The target was a bacterial methylated-DNA--[protein]-cysteine S-methyltransferase. Its site consisted of helices rich in tyrosine and arginine, flanked by loops, and the binder was a 126-residue nanobody.

Target sequence: MKTDTQALTFQQKIYWLVKQIPVGRVATYGQIAALCGWPRHARYVGYALYQVAPNSDIPWHRVVNAQGKISYAPQRQGTDELQRWRLEAEGIIFEAGDRINLRRYQWQPSVIVDELLIATETSAVG

Starting nanobody: EVQLLESGGGEVQPGGSLRLSCAASGFTFDDYLMSWYRQAPGKQREWVSTILDELNTFLAESVKGRFTISRDNAKNTLYLQMSSLRAEDTAVYYCAAEGFDGDSDAYGPDSAPDYWGQGTLVTVKP

Co-folded model of the target and the binder:
């Protein structure tokens, strides 16, 4: 990797971490922010994922809000419906009120992934 | 009292450039995502750009390659450098601020900012 000696941007850390979410699992925006070492930056995670092209290999569709819901909005231009479709194709079942049961489906990252990300962010921040 | 005060608007020929500024006071500037929005006559307000820091900026597709967002945290000031201006860029431009935390919806242009400026008019002549 040409950039192994350079610090990753917050955006790059988000994308790397989201790629680690397994098929059939979801994470919340706040969970991703916390794993990146910035637990109060859930809104930034949302902006970073909004910039991802719908057909990207970054699985943006696996990130949902803290209520286990997809945000439906006209300005998403159908990517909200695409998100639901992809999650259902991965075996996720939406309950009443279009809610995903986070106790069942929320990603539980490996200890190694958690410790590497948290340790790096804690050392860099101080 | 929170204040966001835009300046730098005016009349410009097609292909021209303008730099907008937003002076912020009444809150800890460094703790906020800063954004520009615009509203053309008879249209809904639309998101233009958002900045966390110089490495983490987001632009609407319609302005990519033409607009650059920046911030100077020492001066509590947000900037929008606009170039290659077109008639469709004619609008009132608004400065907006939103906190980093929250996990309710997909974060990005769908989020409701916490504070709004009064706006500055940009007119691109036909």
């Amino acid at each position: 990797m040409k950039t192994d000696t350079q610090a990753l941007t917050f955006q790059q850390k988000i994308y790397w971490l989201v790629k680690q979410i397994p098929v059939g699992r979801v994470a919340t925006y706040g969970q991703i922010a916390a794993l990146c070492g910035w637990p109060r930056h859930a809104r930034y995670v949302g902006y970073a994922l909004y910039q991802v092209a719908p057909n990207s290999d970054i699985p943006w569709h696996r990130v949902v809000n803290a209520q286990g819901k997809i945000s439906y909005a006209p300005q998403r231009q159908g990517t909200d419906e695409l998100q639901r479709w992809r999650l259902e194709a991965e075996g996720i079942i939406f309950e009443a009120g279009d809610r995903i049961n986070l106790r069942r489906y929320q990603w539980q990252p490996s200890v190694i992934v958690d410790e590497l990300l948290i340790a790096t962010e804690t050392s860099a921040v101080g | 009292e929170v204040q966001l005060l835009e300046s730098g608007g005016g009349e410009v020929q097609p292909g021209g450039s303008l730099r907008l500024s937003c002076a912020a006071s009444g809150f800890t500037f460094d703790d906020y995502l800063m954004s520009w929005y615009r509203q053309a006559p008879g249209k809904q307000r639309e998101w233009v750009s958002t900045i966390l820091d110089e490495l983490n900026t987001f632009l609407a597709e319609s302005v990519k390659g033409r607009f650059t967002i920046s911030r100077d945290n020492a001066k509590n000031t947000l900037y929008l450098q606009m170039s290659s201006l077109r008639a469709e860029d004619t609008a009132v431009y608004y400065c907006a601020a939103e906190g980093f935390d929250g996990d309710s919806d997909a974060y990005g242009p769908d989020s409701a900012p916490d504070y709004w400026g009064q706006g500055t008019l940009v007119t691109v002549k036909p």

All structures and rankings here came from computation, and no affinity was measured. Numbering runs sequentially along each chain, without an antibody scheme. Each variant was made from the best nanobody so far, called the template, and compared with it.

## S104Y + G108W

The S104Y + G108W variant was predicted to bind worse than the template. In CDR3, Ser104 had made no steady contact, and Gly108 had only grazed target Arg43, Gly46 and Tyr47. The variant could not be placed reliably on the target, so neither large ring could be singled out as the cause.

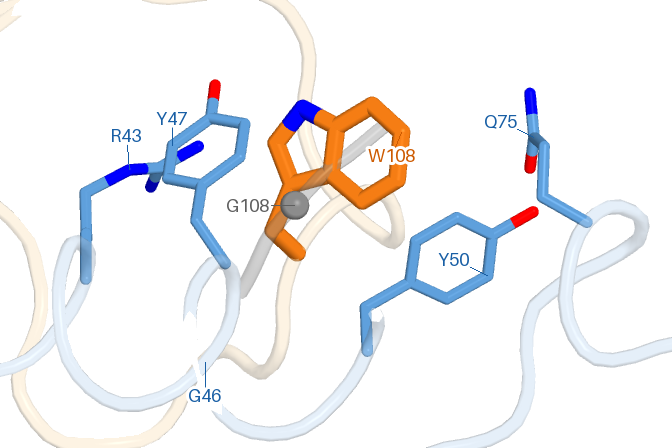
G108W is shown near target Arg43, Tyr47 and Tyr50, with the old residue gray, the new one orange and the target's residues blue. Here and below, any dashes link polar atoms that lie close in one sampled model; the discussion ignores those that don't recur across predictions.

## S104L

As a result of S104L, predicted affinity decreased. Ser104 had no lasting contact to lose, and the variant gave no dependable pose, so the contacts did not explain the drop. A small polar residue may have suited the loop's shape better than a bulky one.

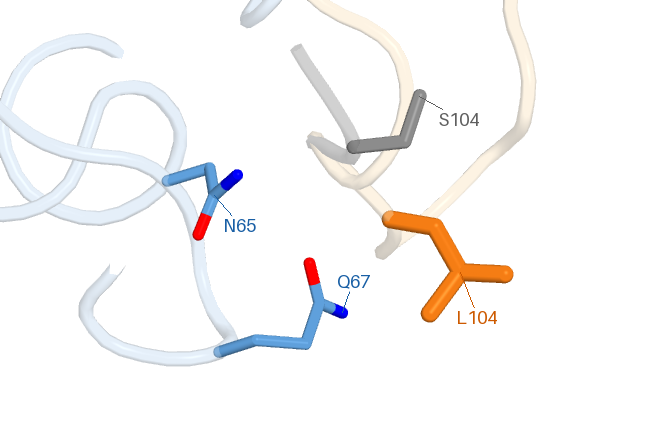
S104L is shown near target Asn65 and Gln67, with the variant laid onto the template's pose.

## E98L + D101S

For E98L + D101S, computed affinity was higher than the template's. Binder Glu98 had formed a salt bridge with target Arg43 and a hydrogen bond to Tyr47, whereas Leu98 packed against both. Asp101 had rested on target Arg40, while Ser101 made a backbone-to-backbone hydrogen bond with it and touched Arg43. Binder Ala106 also gained contact with target Tyr29 and Ala42.

Packing and backbone pairing apparently outweighed the lost salt bridge, though the two replacements were not tested apart. Both were carried forward.

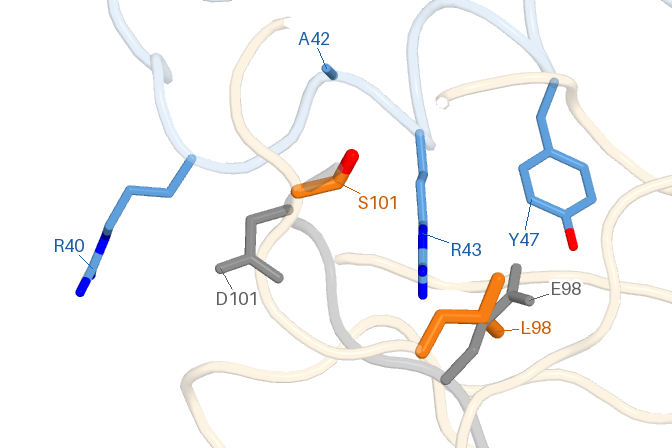
E98L and D101S are shown with target Arg40, Ala42, Arg43 and Tyr47.

## D103P + P109G

Here D103P + P109G was examined, and modelled binding was greatly diminished. Asp103 had made a backbone hydrogen bond with target Ala66, and Pro109 had lain against target Tyr47 and Tyr50. No reliable pose emerged. Proline cannot donate a backbone hydrogen bond and glycine has no ring to pack, so either replacement could have unsettled CDR3.

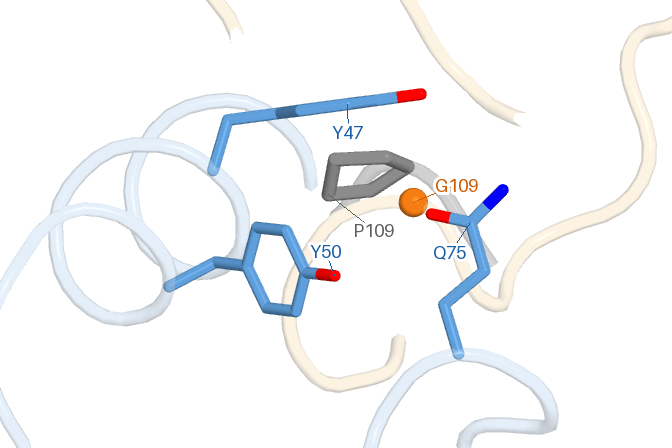
P109G is shown with target Tyr47, Tyr50 and Gln75.

## F58H + G108W

F58H + G108W was unfavorable for predicted binding. His58 in CDR2 kept the phenylalanine's partners and added a hydrogen bond to target Tyr44, while Trp108 reached target Tyr50 and Arg76. Binder Leu52 lost contact with target His41. The cost of burying a more polar ring or accommodating tryptophan may have exceeded the gains.

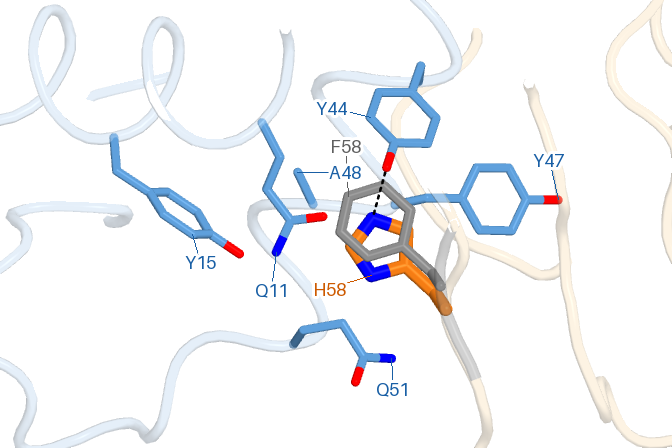
F58H is shown with target Gln11, Tyr44, Tyr47, Ala48 and Gln51.

## F58S + D110S

The F58S + D110S variant was predicted to bind better than the template. Phe58 had covered target Gln11, Tyr44, Tyr47, Ala48 and Gln51, of which Ser58 kept only Gln51. However, binder Thr50 gained packing on target Tyr44, Leu55 reached target Thr9, and the Thr57 backbone bonded to target Gln11. Position 110 remained peripheral.

Removing the ring may have let CDR2 settle differently, although its share of the benefit was not isolated. Both replacements entered the template.

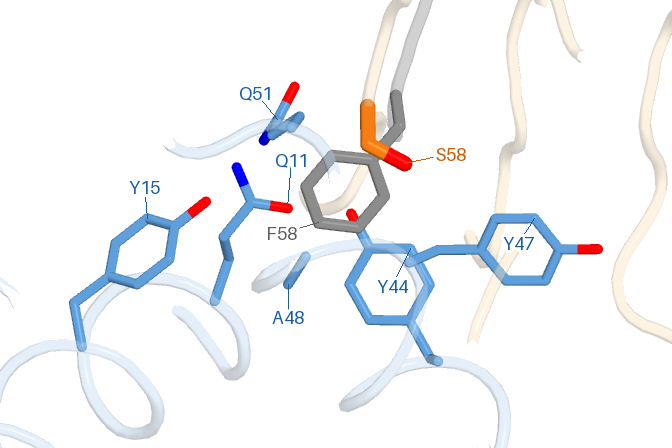
F58S is shown with target Gln11, Tyr44, Tyr47, Ala48 and Gln51.

## G108H

With G108H, predicted affinity held, and the template was kept. Gly108 had brushed target Gly46 and Tyr47, and His108 found no steady partner. A larger residue was thus tolerated here, but new contacts elsewhere, including a hydrogen bond from binder Ser58 to target Tyr44, brought no clear advantage.

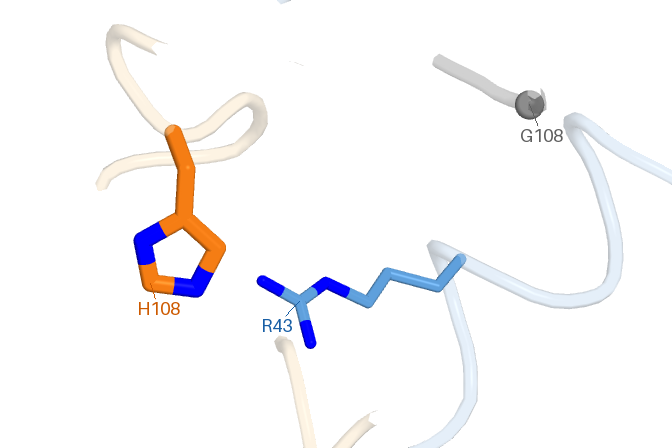
G108H is shown near target Arg43, with the template laid onto the new pose.

## L33R + D103F

For L33R + D103F, computed affinity was far lower. Leu33 in CDR1 had packed against target Arg43 and Tyr44, while Asp103 had just reached target Ala66. An arginine beside target Arg43 could be repelled, but without a trustworthy pose or separate variants this remained an inference.

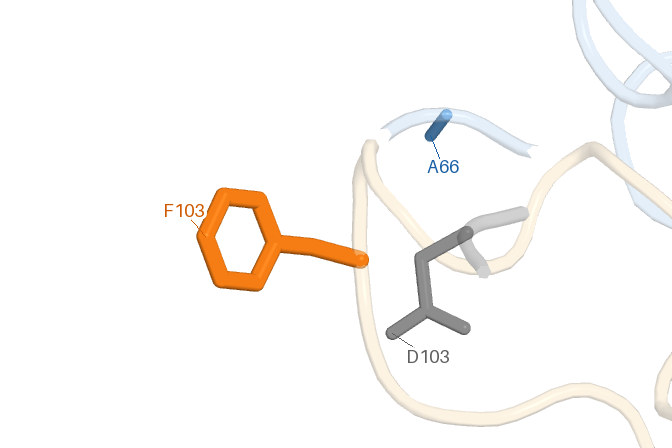
D103F is shown near target Ala66, with the variant laid onto the template's pose.

## S58L

When S58L was examined, modelled binding was enhanced. Ser58 had touched only target Gln51, whereas Leu58 also covered Gln11, Tyr44, Tyr47 and Ala48. Binder Leu33 gained target His41, although binder Leu55 and Asn56 gave up some contacts.

Leucine probably restored nonpolar cover over the patch once occupied by phenylalanine, with a smaller and more adaptable side chain. This variant became the template.

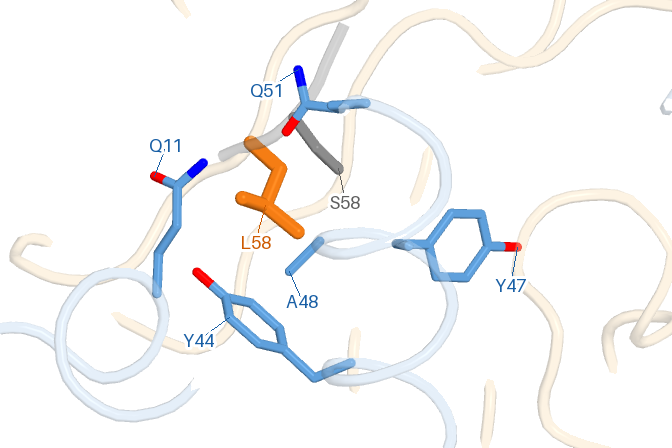
S58L is shown with target Gln11, Tyr44, Tyr47, Ala48 and Gln51.

## S110T

S110T was neutral for predicted binding and was not retained. Ser110 had skimmed target Ser71, Ala73 and Gln75. Threonine, with its extra methyl group, packed against target Ala73 and Arg76, but contact at this edge seemed to matter little.

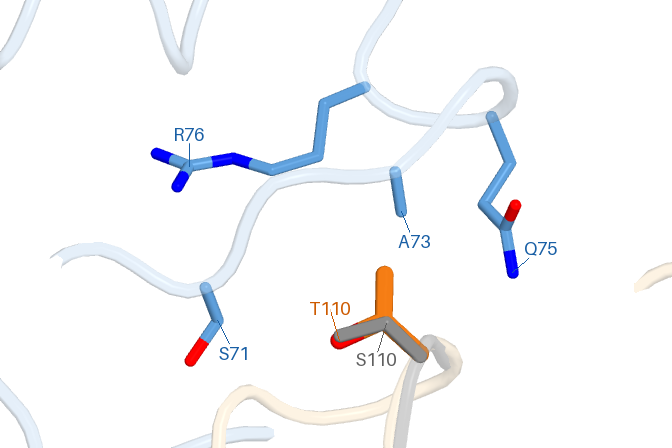
S110T is shown with target Ser71, Ala73, Gln75 and Arg76.

## D103E

The D103E variant was predicted to bind about as well as the template, which stayed in place. Both acids rested on target Ala66, so the longer side chain preserved charge and partner. A new hydrogen bond from the binder's Arg45 backbone to target Gln75 made no evident difference.

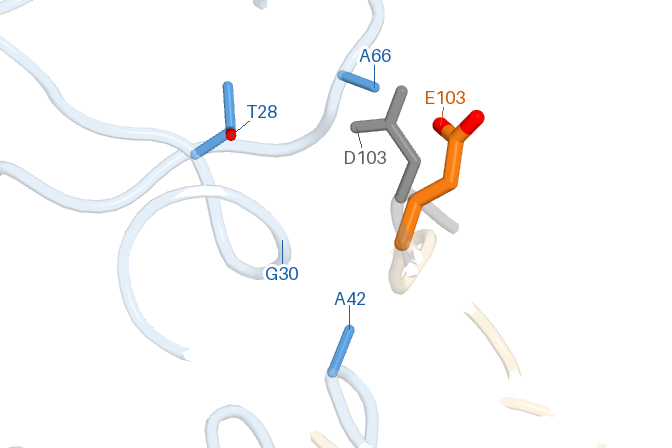
D103E is shown with target Thr28, Gly30, Ala42 and Ala66.

## L55I

After L55I, expected affinity held steady, and the template was unchanged. Both isomers only grazed target Thr9, so moving the side chain's branch point probably had little packing to alter.

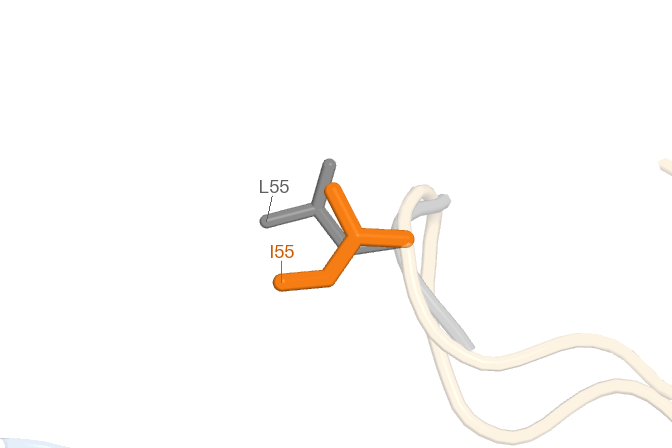
L55I is shown with no target residue close enough to be drawn.

## N56L

For N56L, computed affinity was far lower than the template's. Asn56 had hydrogen-bonded to the backbone of target Phe10 and, through its own backbone, to target Tyr44. Leu56 instead lay against target Tyr44, Tyr47, Ala48 and Gln51, the patch that Leu58 covered in the template. Binder Leu33 moved from target His41 and Tyr44 to Tyr47, and binder Tyr37 lost its hydrogen bond to that tyrosine.

This rearrangement suggested that the asparagine's directional bonds had helped keep the interface aligned.

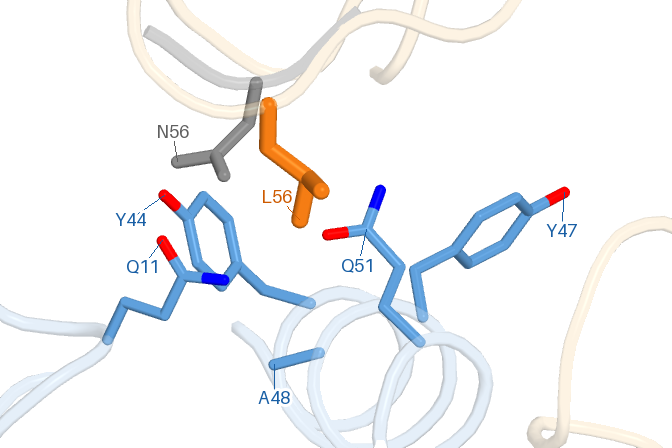
N56L is shown with target Tyr44, Tyr47, Ala48 and Gln51, with the template laid onto the new pose.

## L58F + A112V

Here L58F + A112V was examined, and modelled binding was sharply diminished. Phe58 touched the same residues as leucine, but binder Leu33 and Leu52 both lost target His41. Ala112 had made a backbone hydrogen bond to target Arg43, which Val112 hardly reached. Crowding by the ring, loss of that bond, or both could have been responsible.

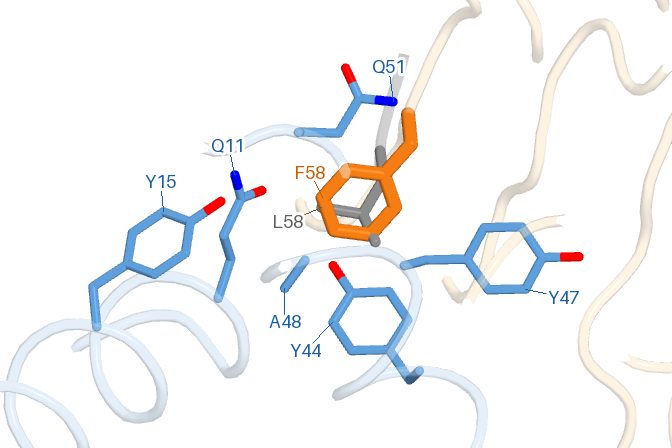
L58F is shown with target Gln11, Tyr44, Tyr47, Ala48 and Gln51.

## L98W + G108M

L98W + G108M was unfavorable for predicted binding. Trp98 still lay against target Arg43 but exchanged leucine's packing on Tyr47 for a hydrogen bond. Met108 reached target Tyr47 and Tyr50, where glycine had offered little. Binder Gly99 lost its backbone bond to target Arg43, and Ser101 stopped packing on it, so the added bulk may have loosened the loop around that arginine.

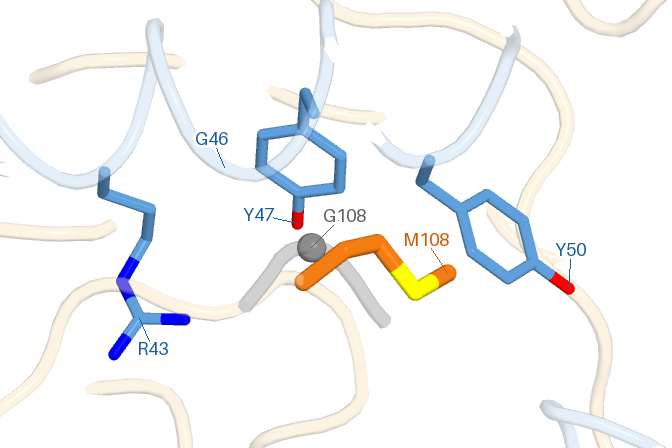
G108M is shown with target Arg43, Gly46, Tyr47 and Tyr50.

## A106D + G108D

The A106D + G108D variant was predicted to bind worse than the template. Ala106 had nestled against target Tyr29, Ala42 and Arg43. Asp106 instead bonded to the backbone of target Gly30, and Asp108 to target Ser71, while binder Pro109 left target Tyr47 and Tyr50. The new hydrogen bonds apparently did not repay the lost packing, and two nearby acids may also have strained the loop.

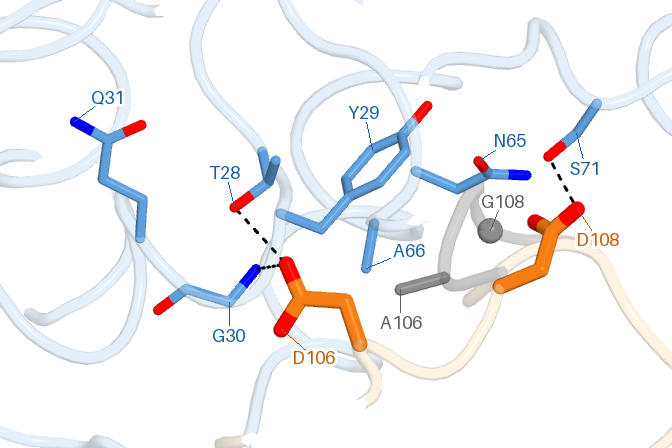
A106D and G108D are shown with target Tyr29, Gly30, Ala66 and Ser71, with the template laid onto the new pose.

## Y107W

With Y107W, predicted affinity was about unchanged, and the tyrosine was kept. Both rings packed against target Tyr29, Tyr50, Ser71 and Arg76, suggesting that either aromatic residue could serve this surface.

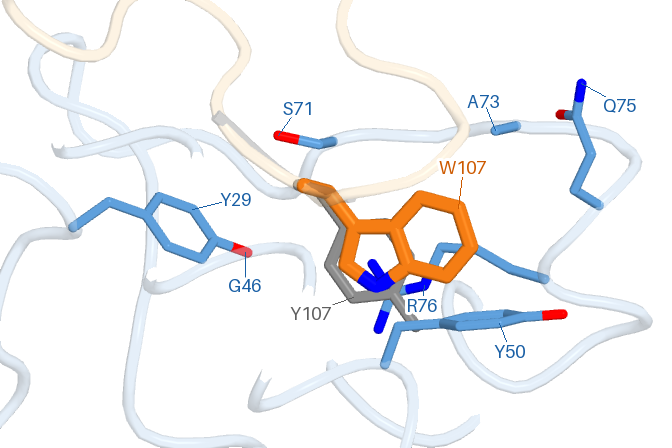
Y107W is shown with target Tyr29, Tyr50, Ser71 and Arg76.

## What the predictions favored

The best design carried E98L + D101S + D110S and leucine in place of the starting Phe58. Its predicted binding was far better than the start's, and its interface was modelled with confidence.

Final nanobody: EVQLLESGGGEVQPGGSLRLSCAASGFTFDDYLMSWYRQAPGKQREWVSTILDELNTLLAESVKGRFTISRDNAKNTLYLQMSSLRAEDTAVYYCAALGFSGDSDAYGPSSAPDYWGQGTLVTVKP

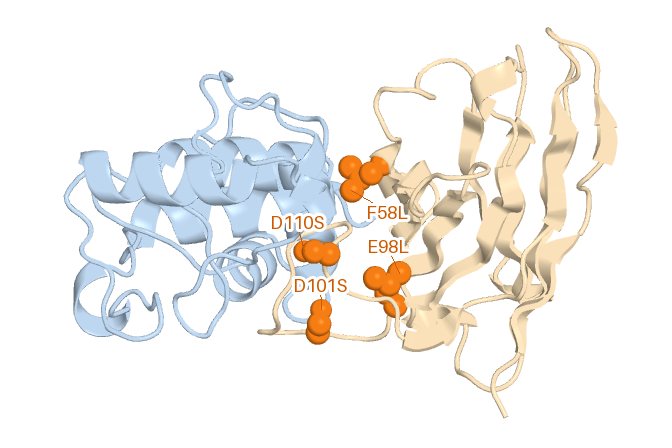
The final complex is shown with the target pale blue, the binder pale orange and the side chains that differ from the start as orange spheres.

The predictions favored nonpolar cover over the target helix bearing Arg43, Tyr44, Tyr47 and Tyr50. Binder leucines at 33, 52, 58 and 98 supplied much of it, alongside Pro109 and framework Trp47. On the neighboring surface around target Tyr29, the preferred design had a small Ala106 and an aromatic residue at 107.

The favored polar contacts often involved backbone atoms. Binder Asn56 tied CDR2 to target Phe10 and Tyr44, Ser101 paired with target Arg40 and Ala42, and Gly99 and Ala112 held target Arg43 together with a salt bridge from binder Asp114.

Conservative replacements at binder positions 55, 103 and 110 changed little. The predictions argued directly against leucine at 56 or 104. Less directly, since these came in pairs, they cautioned against charge at 33 or 106, extra bulk at 58, 98 or 112, and removing Pro109. Position 108 tolerated histidine, but no variant that replaced its glycine came out ahead.